Engineer: The target is an SH3 domain-containing protein from Streptomyces: MTKRSRPAAAAGLALGAALSLLGTAGTAEAAPAGTNGHATTVQAHSNLRDAPRTNSRIWGTTTKVTEAGVECYTRGQRVTAGGYTTDVWYLGTVIDYDIGHIYNNVWMWGGNVNVGADPAPGIPAC

The starting binder is a nanobody, numbered sequentially along its chain: QVQLQESGGGLVQAGGSLRLSCAASGNTRSIRSMGWYRQAPGKEREFVAAIFWNGNTLYADSVKGRFTISRDNAKNTVYLQMNSLKPEDTAVYYCASLTQGYWGQGTQVTVSS

The predicted pose of the binder on its target:
């Protein structure tokens, strides 16, 4: 279910004071069989970032609705875009089929992630 | 839920070939992009190859030209054809979903010189 009515990808410069312990254990090394990752999609024109705030490095920007998996969420910068407001950000993996690229350990603003509510039930806090 | 089971590992001499299989069972219609990872003793797990939902593939530089990933959707099975094997390819090989957190239990590949 899509939460925003407009792309949030053109986020401008904003200074966030959010410090988060990003002790991510790297890529999907969770136990075998089905207990990790939440399969979803991320909206077109979504920035894939190195931190849960808009003044962070952008690793890439989606051009279409794109395969994603979410590991966990955190509360970071509160952003309003396309009539939707949330401070929930998701850490996960995004697959760009067209260029054959895997974005590991990227932050996605919750308004761009098609998981329903923010935070989505069943996704743990980081 | 999805269960992944690797097979086809074993002992092989350098220059030889092996074909790994990853059979999926359970809710297999939910499976999207898949890949292979490997872990040698004392090292972190590393990416080997992926086959994406649209059929495109991606390979680590260390295996490009020697390994081929493929998928048979009718059998819910992903394959890794490993040719021109080297001792440095020795590892436990894991099949995994790229975005869904499913992992197999691993299969040992040992390449002797």
């Amino acid at each position: 279910m899509t939460k925003r009515s407009r792309p949030a990808a053109a986020a401008g410069l904003a200074l966030g004071a959010a410090l988060s312990l990003l002790g991510t254990a790297g890529t999907a090394e969770a136990a075998p069989a089905g207990t990790n990752g939440h399969a979803t999609t991320v909206q077109a024109h979504s920035n894939l970032r190195d931190a849960p705030r808009t003044n962070s490095r952008i690793w890439g920007t989606t051009t279409k609705v794109t395969e994603a998996g979410v590991e966990c969420y955190t509360r970071g910068q509160r952003v309003t875009a396309g009539g939707y407001t949330t401070d929930v950000w998701y850490l996960g993996t995004v697959i760009d089929y067209d260029i054959g690229h895997i974005y590991n350990n990227v932050w996605m603003w919750g308004g761009n992630v098609n998981v329903g509510a923010d935070p989505a039930p069943g996704i743990p806090a980081c | 839920q999805v269960q992944l089971q690797e097979s086809g590992g074993g002992l092989v001499q350098a220059g030889g070939s092996l074909r790994l299989s990853c059979a999926a069972s359970g809710n297999t219609r939910s499976i999207r992009s898949m890949g292979w990872y490997r872990q040698a003793p004392g090292k972190e797990r590393e990416f080997v190859a992926a086959i994406f939902w649209n059929g495109n593939t991606l390979y680590a530089d260390s295996v490009k030209g020697r390994f081929t990933i493929s998928r048979d959707n009718a059998k819910n099975t992903v394959y890794l054809q490993m040719n021109s094997l080297k001792p440095e390819d020795t590892a436990v090989y894991y099949c995994a979903s790229l975005t869904q957190g499913y992992w197999g239990q691993g299969t040992q590949v040992t390449v002797s010189s």

Where do they meet?

Analyst: The site includes target strands carrying Ala39, Glu67 to Gly69, Ile95 and Gly100 to Ile102, plus loops around Asn36 and Tyr97. All structures here are predicted, and each outcome is computed from the modelled interface rather than measured. Every design is compared with the template, the best design so far.

Engineer: Take S33M. In CDR1, the binder's Ser33 hydrogen-bonds to target Glu67 through both backbone and side chain. What happens?

Analyst: It is a large predicted loss, with no reliable binding pose. Methionine is longer and has no hydroxyl to offer the carboxylate, which probably matters here.

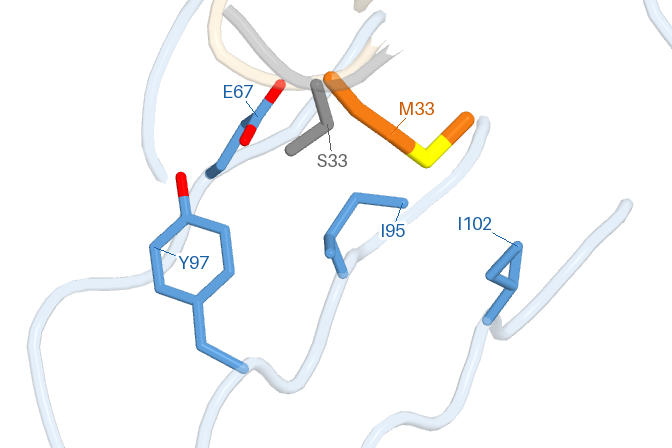
S33M beside target Glu67, Ile95 and Tyr97, with the old side chain gray, the new one orange and target residues blue. Only one of the repeated predictions is pictured each time, with dashes for its possible hydrogen bonds; only those that persist from model to model count as bonds in the text.

Engineer: What about T99Y? Thr99, in the binder's CDR3, hydrogen-bonds to target Glu67 and rests against Glu67, Ala68, Gly69 and Ile95.

Analyst: That is computed to be strongly unfavorable, and the complex becomes uncertain. Tyrosine keeps a hydroxyl but carries it far out on a ring, which likely cannot fit where threonine nestles against the strands.

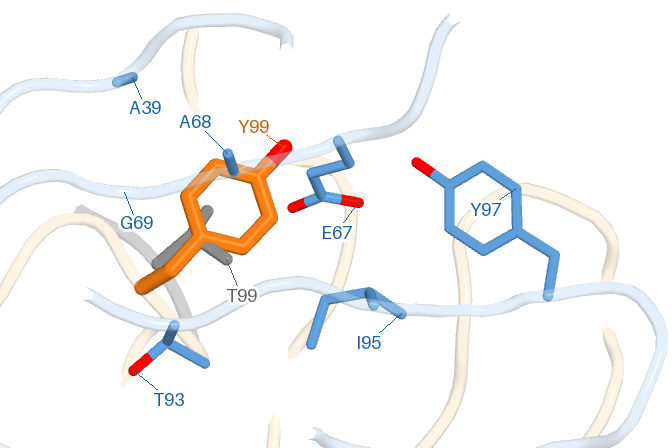
T99Y with target Glu67, Ala68, Gly69 and Ile95.

Engineer: S33K/L98I changes the binder's Ser33, partner of target Glu67, and its CDR3 Leu98, which lies against target Ile95 and Ile102. How does the pair fare?

Analyst: It is predicted to be highly deleterious, without a dependable pose. Lysine could complement the acid's charge but may be too long, like methionine. With both edits present, neither can take the blame alone.

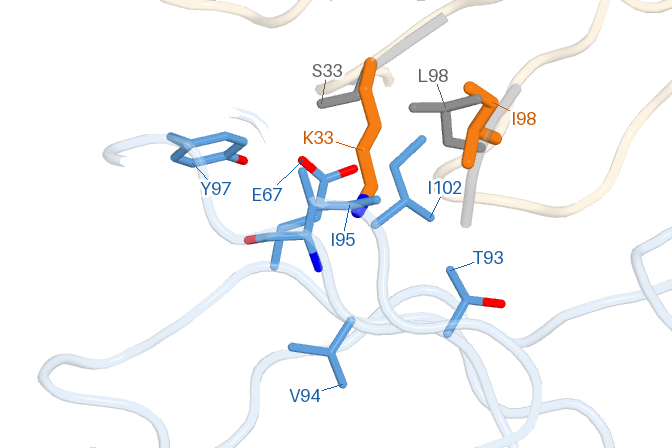
S33K/L98I near target Glu67, Ile95 and Ile102.

Engineer: And L98F, putting a ring on the binder where leucine meets those target isoleucines?

Analyst: The predicted loss is large, and no convincing pose emerges. Phenylalanine is hydrophobic too, so its bulk and flat shape are the likelier trouble.

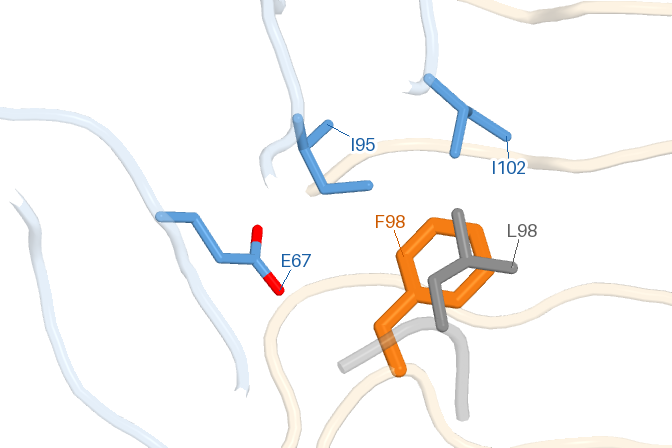
L98F with target Glu67, Ile95 and Ile102.

Engineer: The binder's Ala50, in CDR2, only grazes target Ile102. What does A50L do?

Analyst: It is computed to be very unfavorable, leaving the binder's placement unclear. A light contact need not mean spare room, and leucine may crowd the neighboring binder side chains.

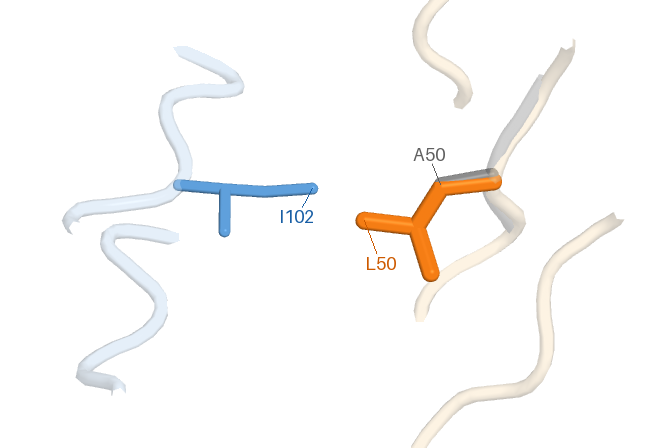
A50L beside target Ile102.

Engineer: How about F52M? Phe52 in the binder's CDR2 sits against target Ile95, Tyr97, Gly100 and Ile102.

Analyst: That is predicted to be deleterious, though less severely, and the pose is unreliable. A flexible methionine probably cannot cover this hydrophobic patch as a rigid ring does.

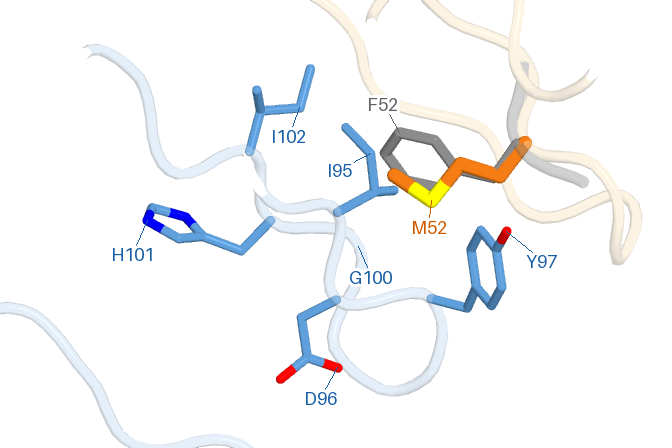
F52M among target Ile95, Tyr97, Gly100 and Ile102.

Engineer: Also in the binder's CDR2, Asn56 hydrogen-bonds to the backbone of target Tyr97. What comes of N56I?

Analyst: A large predicted loss, with no settled pose. Isoleucine's side chain cannot hydrogen-bond, so it would presumably leave that loop backbone without its partner.

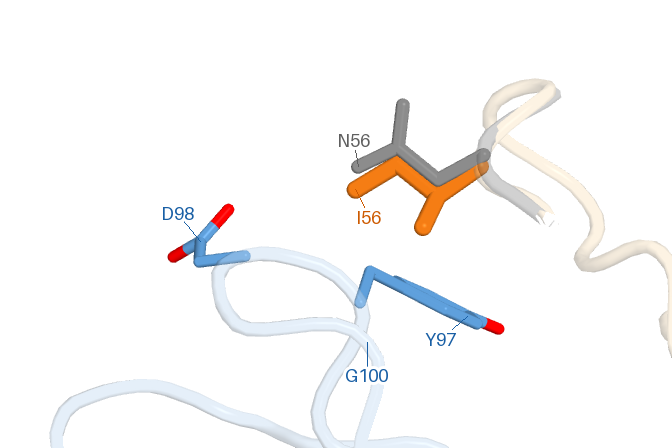
N56I near target Tyr97, Asp98 and Gly100.

Engineer: R32T replaces a binder CDR1 arginine that leans on target Glu67. What is the outcome?

Analyst: It is computed to be unfavorable, and the docking is doubtful. Threonine gives up both reach and a positive charge near the acid, and either could matter.

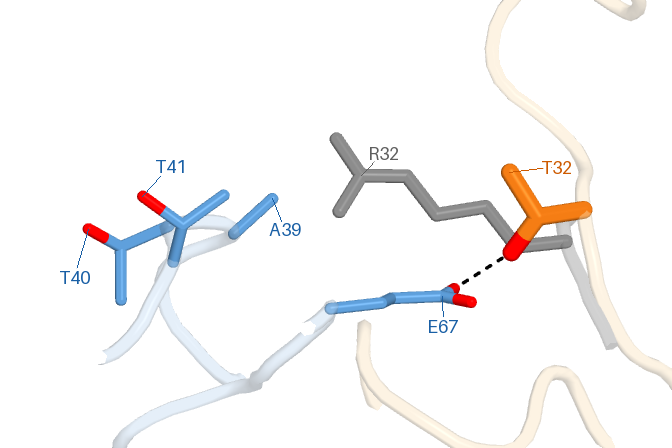
R32T with target Ala39, Thr41 and Glu67.

Engineer: Consider Q100G. The binder's Gln100, in CDR3, touches target Ala39.

Analyst: This is a large predicted gain, and it becomes the template. The Ala39 contact gives way to a backbone-to-backbone hydrogen bond between the binder's new glycine and target Gly37. Removing the side chain plausibly lets CDR3 bend and approach the target's main chain.

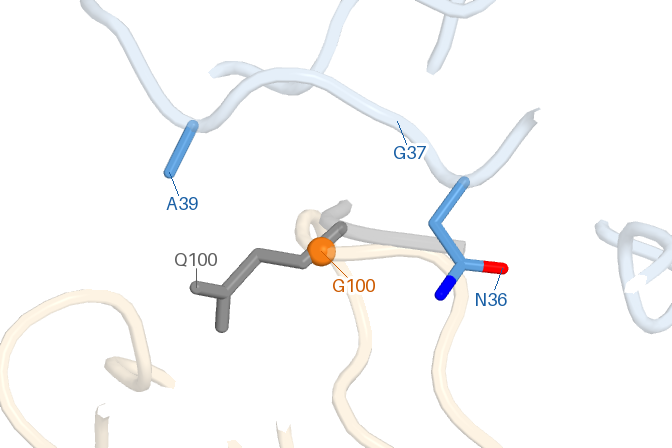
Q100G beside target Asn36, Gly37 and Ala39.

Engineer: On that template, what about Y102M? The binder's Tyr102, in CDR3, has no consistent target contact.

Analyst: It is predicted to be strongly deleterious. Methionine makes no lasting contact either, so the contacts do not explain the result. The tyrosine might support the shape of CDR3.

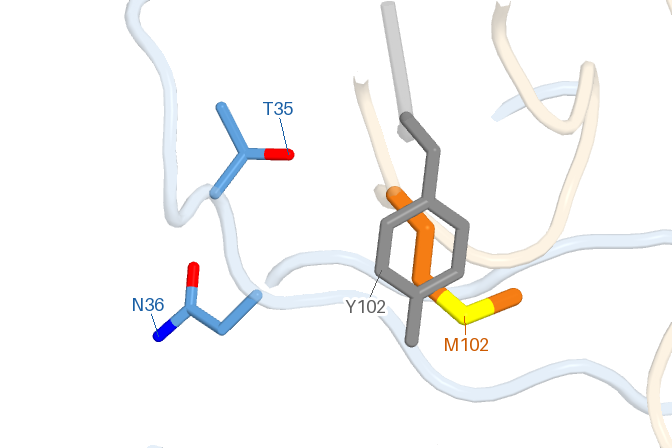
Y102M near target Thr35 and Asn36.

Engineer: N56R again replaces the binder asparagine bonded to the backbone of target Tyr97. How does it do?

Analyst: It is predicted to be beneficial and joins Q100G in the template. Arginine keeps that bond, adds one to the backbone of target Asp98, and lies along target Ile99 and Gly100. A long, flexible hydrogen-bond donor seems well suited to following this loop.

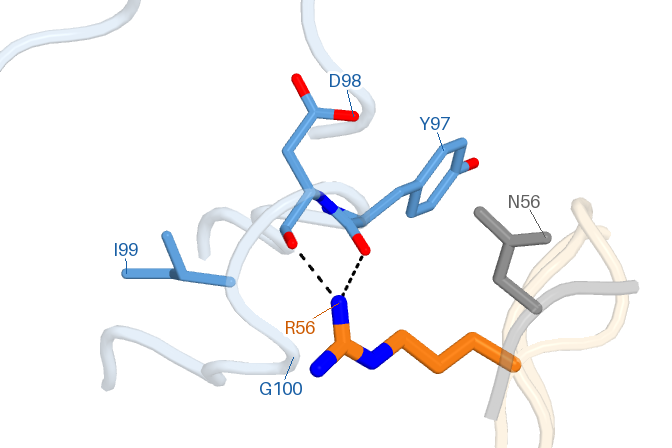
N56R along target Tyr97, Asp98, Ile99 and Gly100.

Engineer: R56N/T99L swaps that loop-binding arginine back and replaces the binder threonine that bonds to target Glu67 and touches Ala68, Gly69 and Ile95. What follows?

Analyst: A large predicted loss, with no trustworthy pose. Asparagine at binder position 56 is compatible with a pose in the previous template, so T99L probably contributes much of the damage. Leucine is bulkier than threonine and cannot bond to the acid.

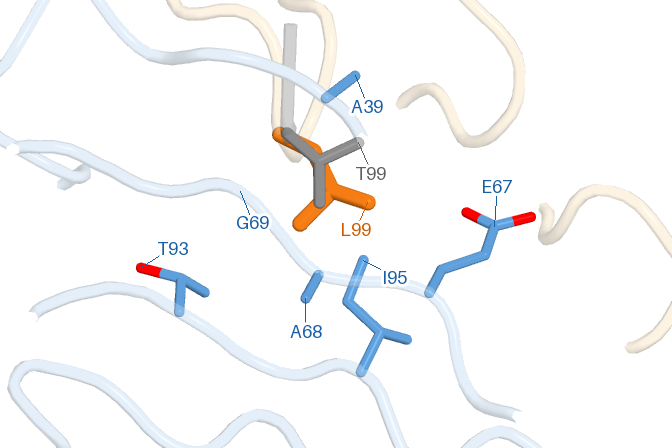
T99L with target Glu67, Ala68, Gly69 and Ile95.

Engineer: What about F52K, in place of the binder ring that covers target Ile95, Tyr97, Gly100 and Ile102?

Analyst: It is computed to be unfavorable, and the pose shifts. Lys52 touches only target Tyr97, bonding to it through its own backbone. The binder's Ser33 and Arg56 gain Tyr97 contacts, and its Tyr37 bonds to target Asn104. However, binder Trp53 and Asn54 leave Tyr97, and Arg56 loses its Asp98 bond. The new contacts apparently cannot make up for these losses and the vacated hydrophobic patch.

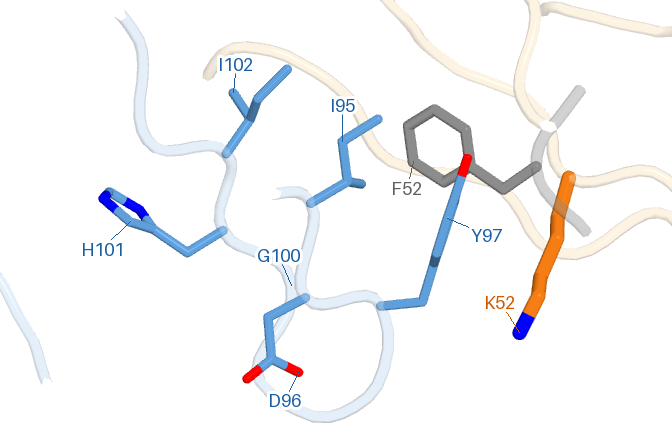
F52K among target Ile95, Tyr97, Gly100 and Ile102.

Engineer: R56W exchanges the binder arginine that follows the target loop from Tyr97 to Gly100. Where does that land?

Analyst: It is predicted to be highly deleterious, and the pose is unresolved. Tryptophan can donate a hydrogen bond, but its rigid rings probably cannot aim it at the backbone as asparagine or arginine can.

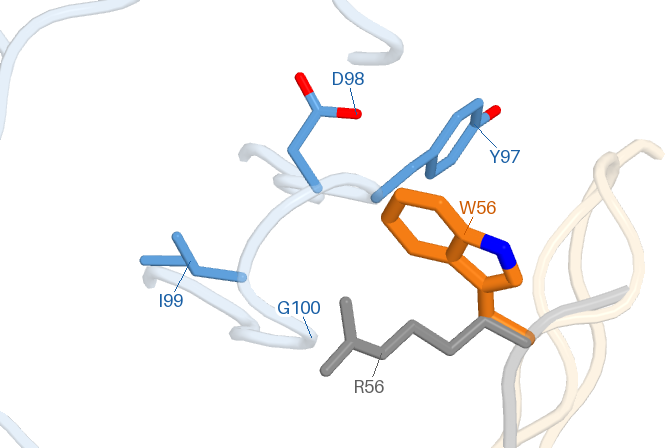
R56W near target Tyr97, Asp98, Ile99 and Gly100.

Engineer: And S30N/A50S? The binder's Ser30, in CDR1, just brushes target Ala39, as its Ala50 does target Ile102.

Analyst: Together they are computed to be strongly unfavorable, with no credible pose. Such faint contacts explain little, and the edits cannot be separated. Either might disturb the binder's own loops.

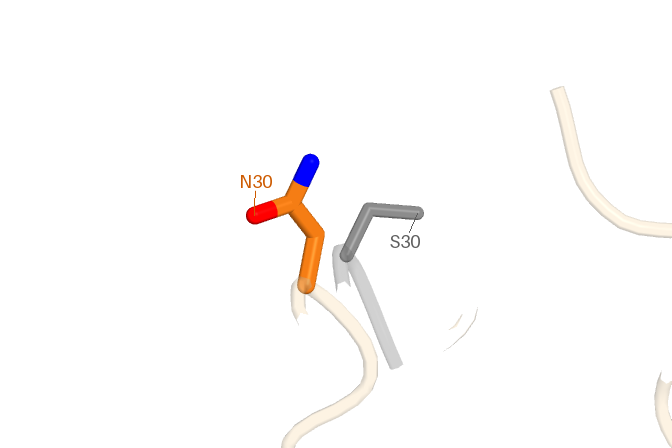
S30N, with no target residue close enough to be drawn.

Engineer: F52H offers a different ring where the binder's phenylalanine meets target Ile95, Tyr97, Gly100 and Ile102. What is the result?

Analyst: A predicted loss. The pose moves as it does with lysine, trading the same contacts, and the binder's His52 keeps only target Tyr97, with a backbone hydrogen bond. A smaller, polar ring seems a poor match for the isoleucines.

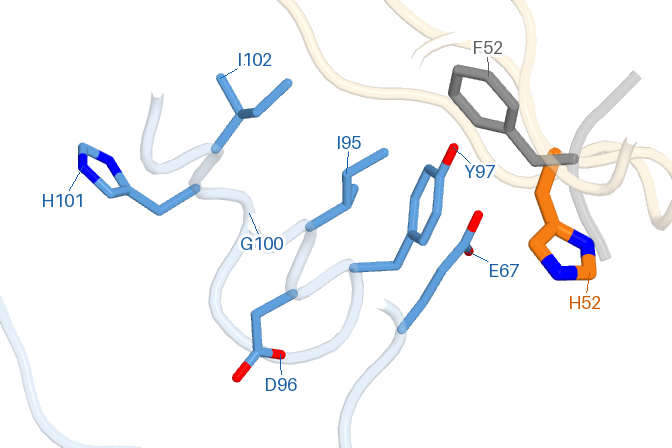
F52H with target Ile95, Tyr97, Gly100 and Ile102.

Engineer: And F52W, a larger binder ring over that same target patch?

Analyst: That is predicted to be severely deleterious, leaving no clear pose. Tryptophan is probably too big. Taken with methionine, lysine and histidine, it suggests that the patch selects for size and shape as well as hydrophobicity.

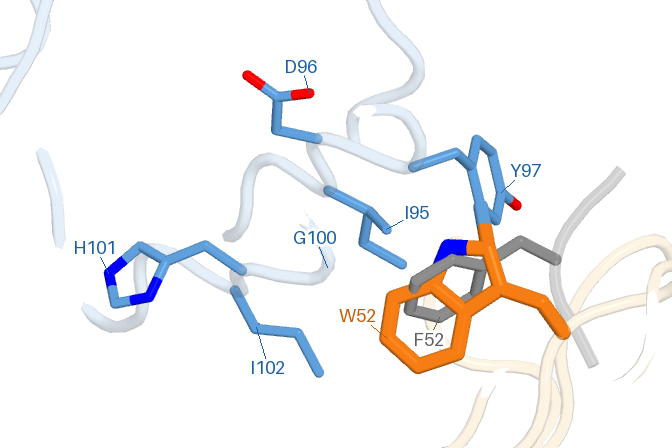
F52W among target Ile95, Tyr97, Gly100 and Ile102.

Engineer: How does L98Y fare, replacing the binder leucine against target Ile95 and Ile102?

Analyst: It is computed to be very unfavorable, and the binder finds no reliable placement. As with phenylalanine, the ring likely overfills the space, and the hydroxyl offers no rescue.

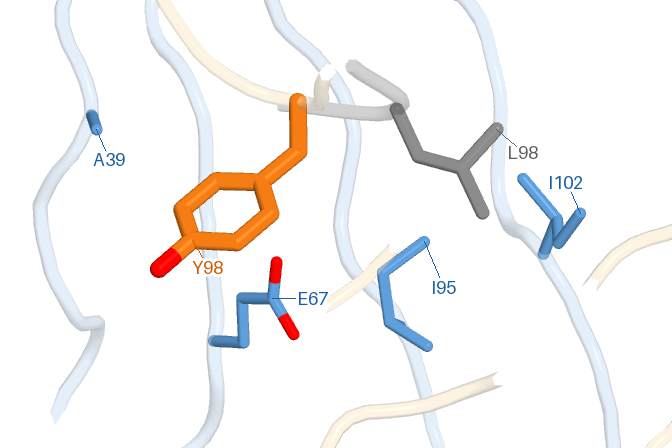
L98Y near target Glu67, Ile95 and Ile102.

Engineer: I31L/L98I pairs that same binder leucine with Ile31, a CDR1 residue that has no regular target contact. What happens?

Analyst: The pair is predicted to be beneficial and becomes the template. The binder's Leu31 still makes no consistent contact, while its Ile98 keeps target Ile95 and lets go of Ile102. The contacts do not explain the gain, and neither edit earns the credit alone. Isoleucine can evidently be accommodated, which points toward lysine as the problem in S33K/L98I, although the templates differ.

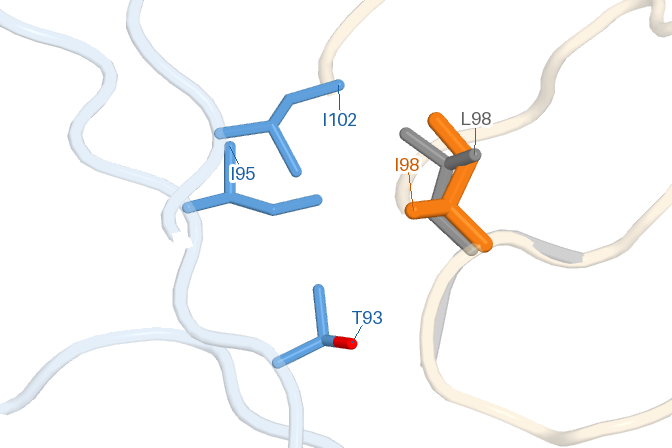
L98I beside target Thr93, Ile95 and Ile102.

Engineer: Which design is best overall?

Analyst: The one carrying I31L/N56R/L98I/Q100G, a large predicted gain over the start, with a confidently modelled interface: QVQLQESGGGLVQAGGSLRLSCAASGNTRSLRSMGWYRQAPGKEREFVAAIFWNGRTLYADSVKGRFTISRDNAKNTVYLQMNSLKPEDTAVYYCASITGGYWGQGTQVTVSS

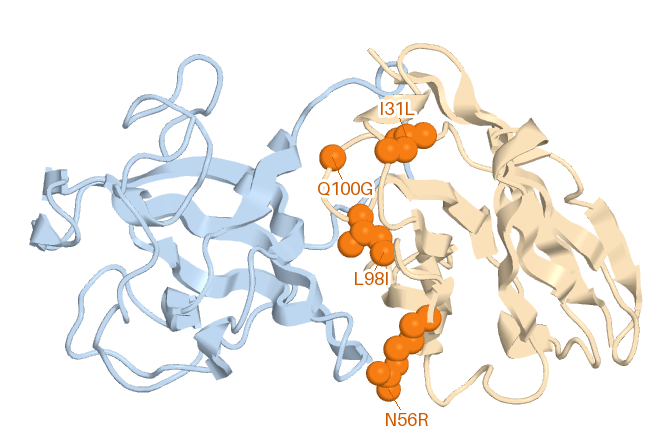
The whole final complex, target pale blue and binder pale orange, with the side chains that differ from the start as orange spheres.

Engineer: So what does this target want from a binder?

Analyst: Around target Glu67, the predictions favor small hydroxyl side chains, the binder's Ser33 and Thr99, with Arg32 alongside. Over target Ile95 and Ile102, they favor phenylalanine at binder position 52 and a branched aliphatic residue at 98. The binder's Phe47 and Leu58 also cover Ile102, and its Trp53 and Asn54 meet target Tyr97, though these positions are untested.

The target's Tyr97 loop appears to want a side chain that can donate hydrogen bonds to its backbone, with arginine the best tried at binder position 56. In CDR3, the predictions favor glycine at 100, although its bond to target Gly37 is not evident in the final model, and keeping Tyr102, which there touches target Thr35.

They argue against extra bulk at binder positions 33, 50 and 99, aromatic rings at 98, hydrophobic replacements at 56, and any of the tested substitutes for Phe52.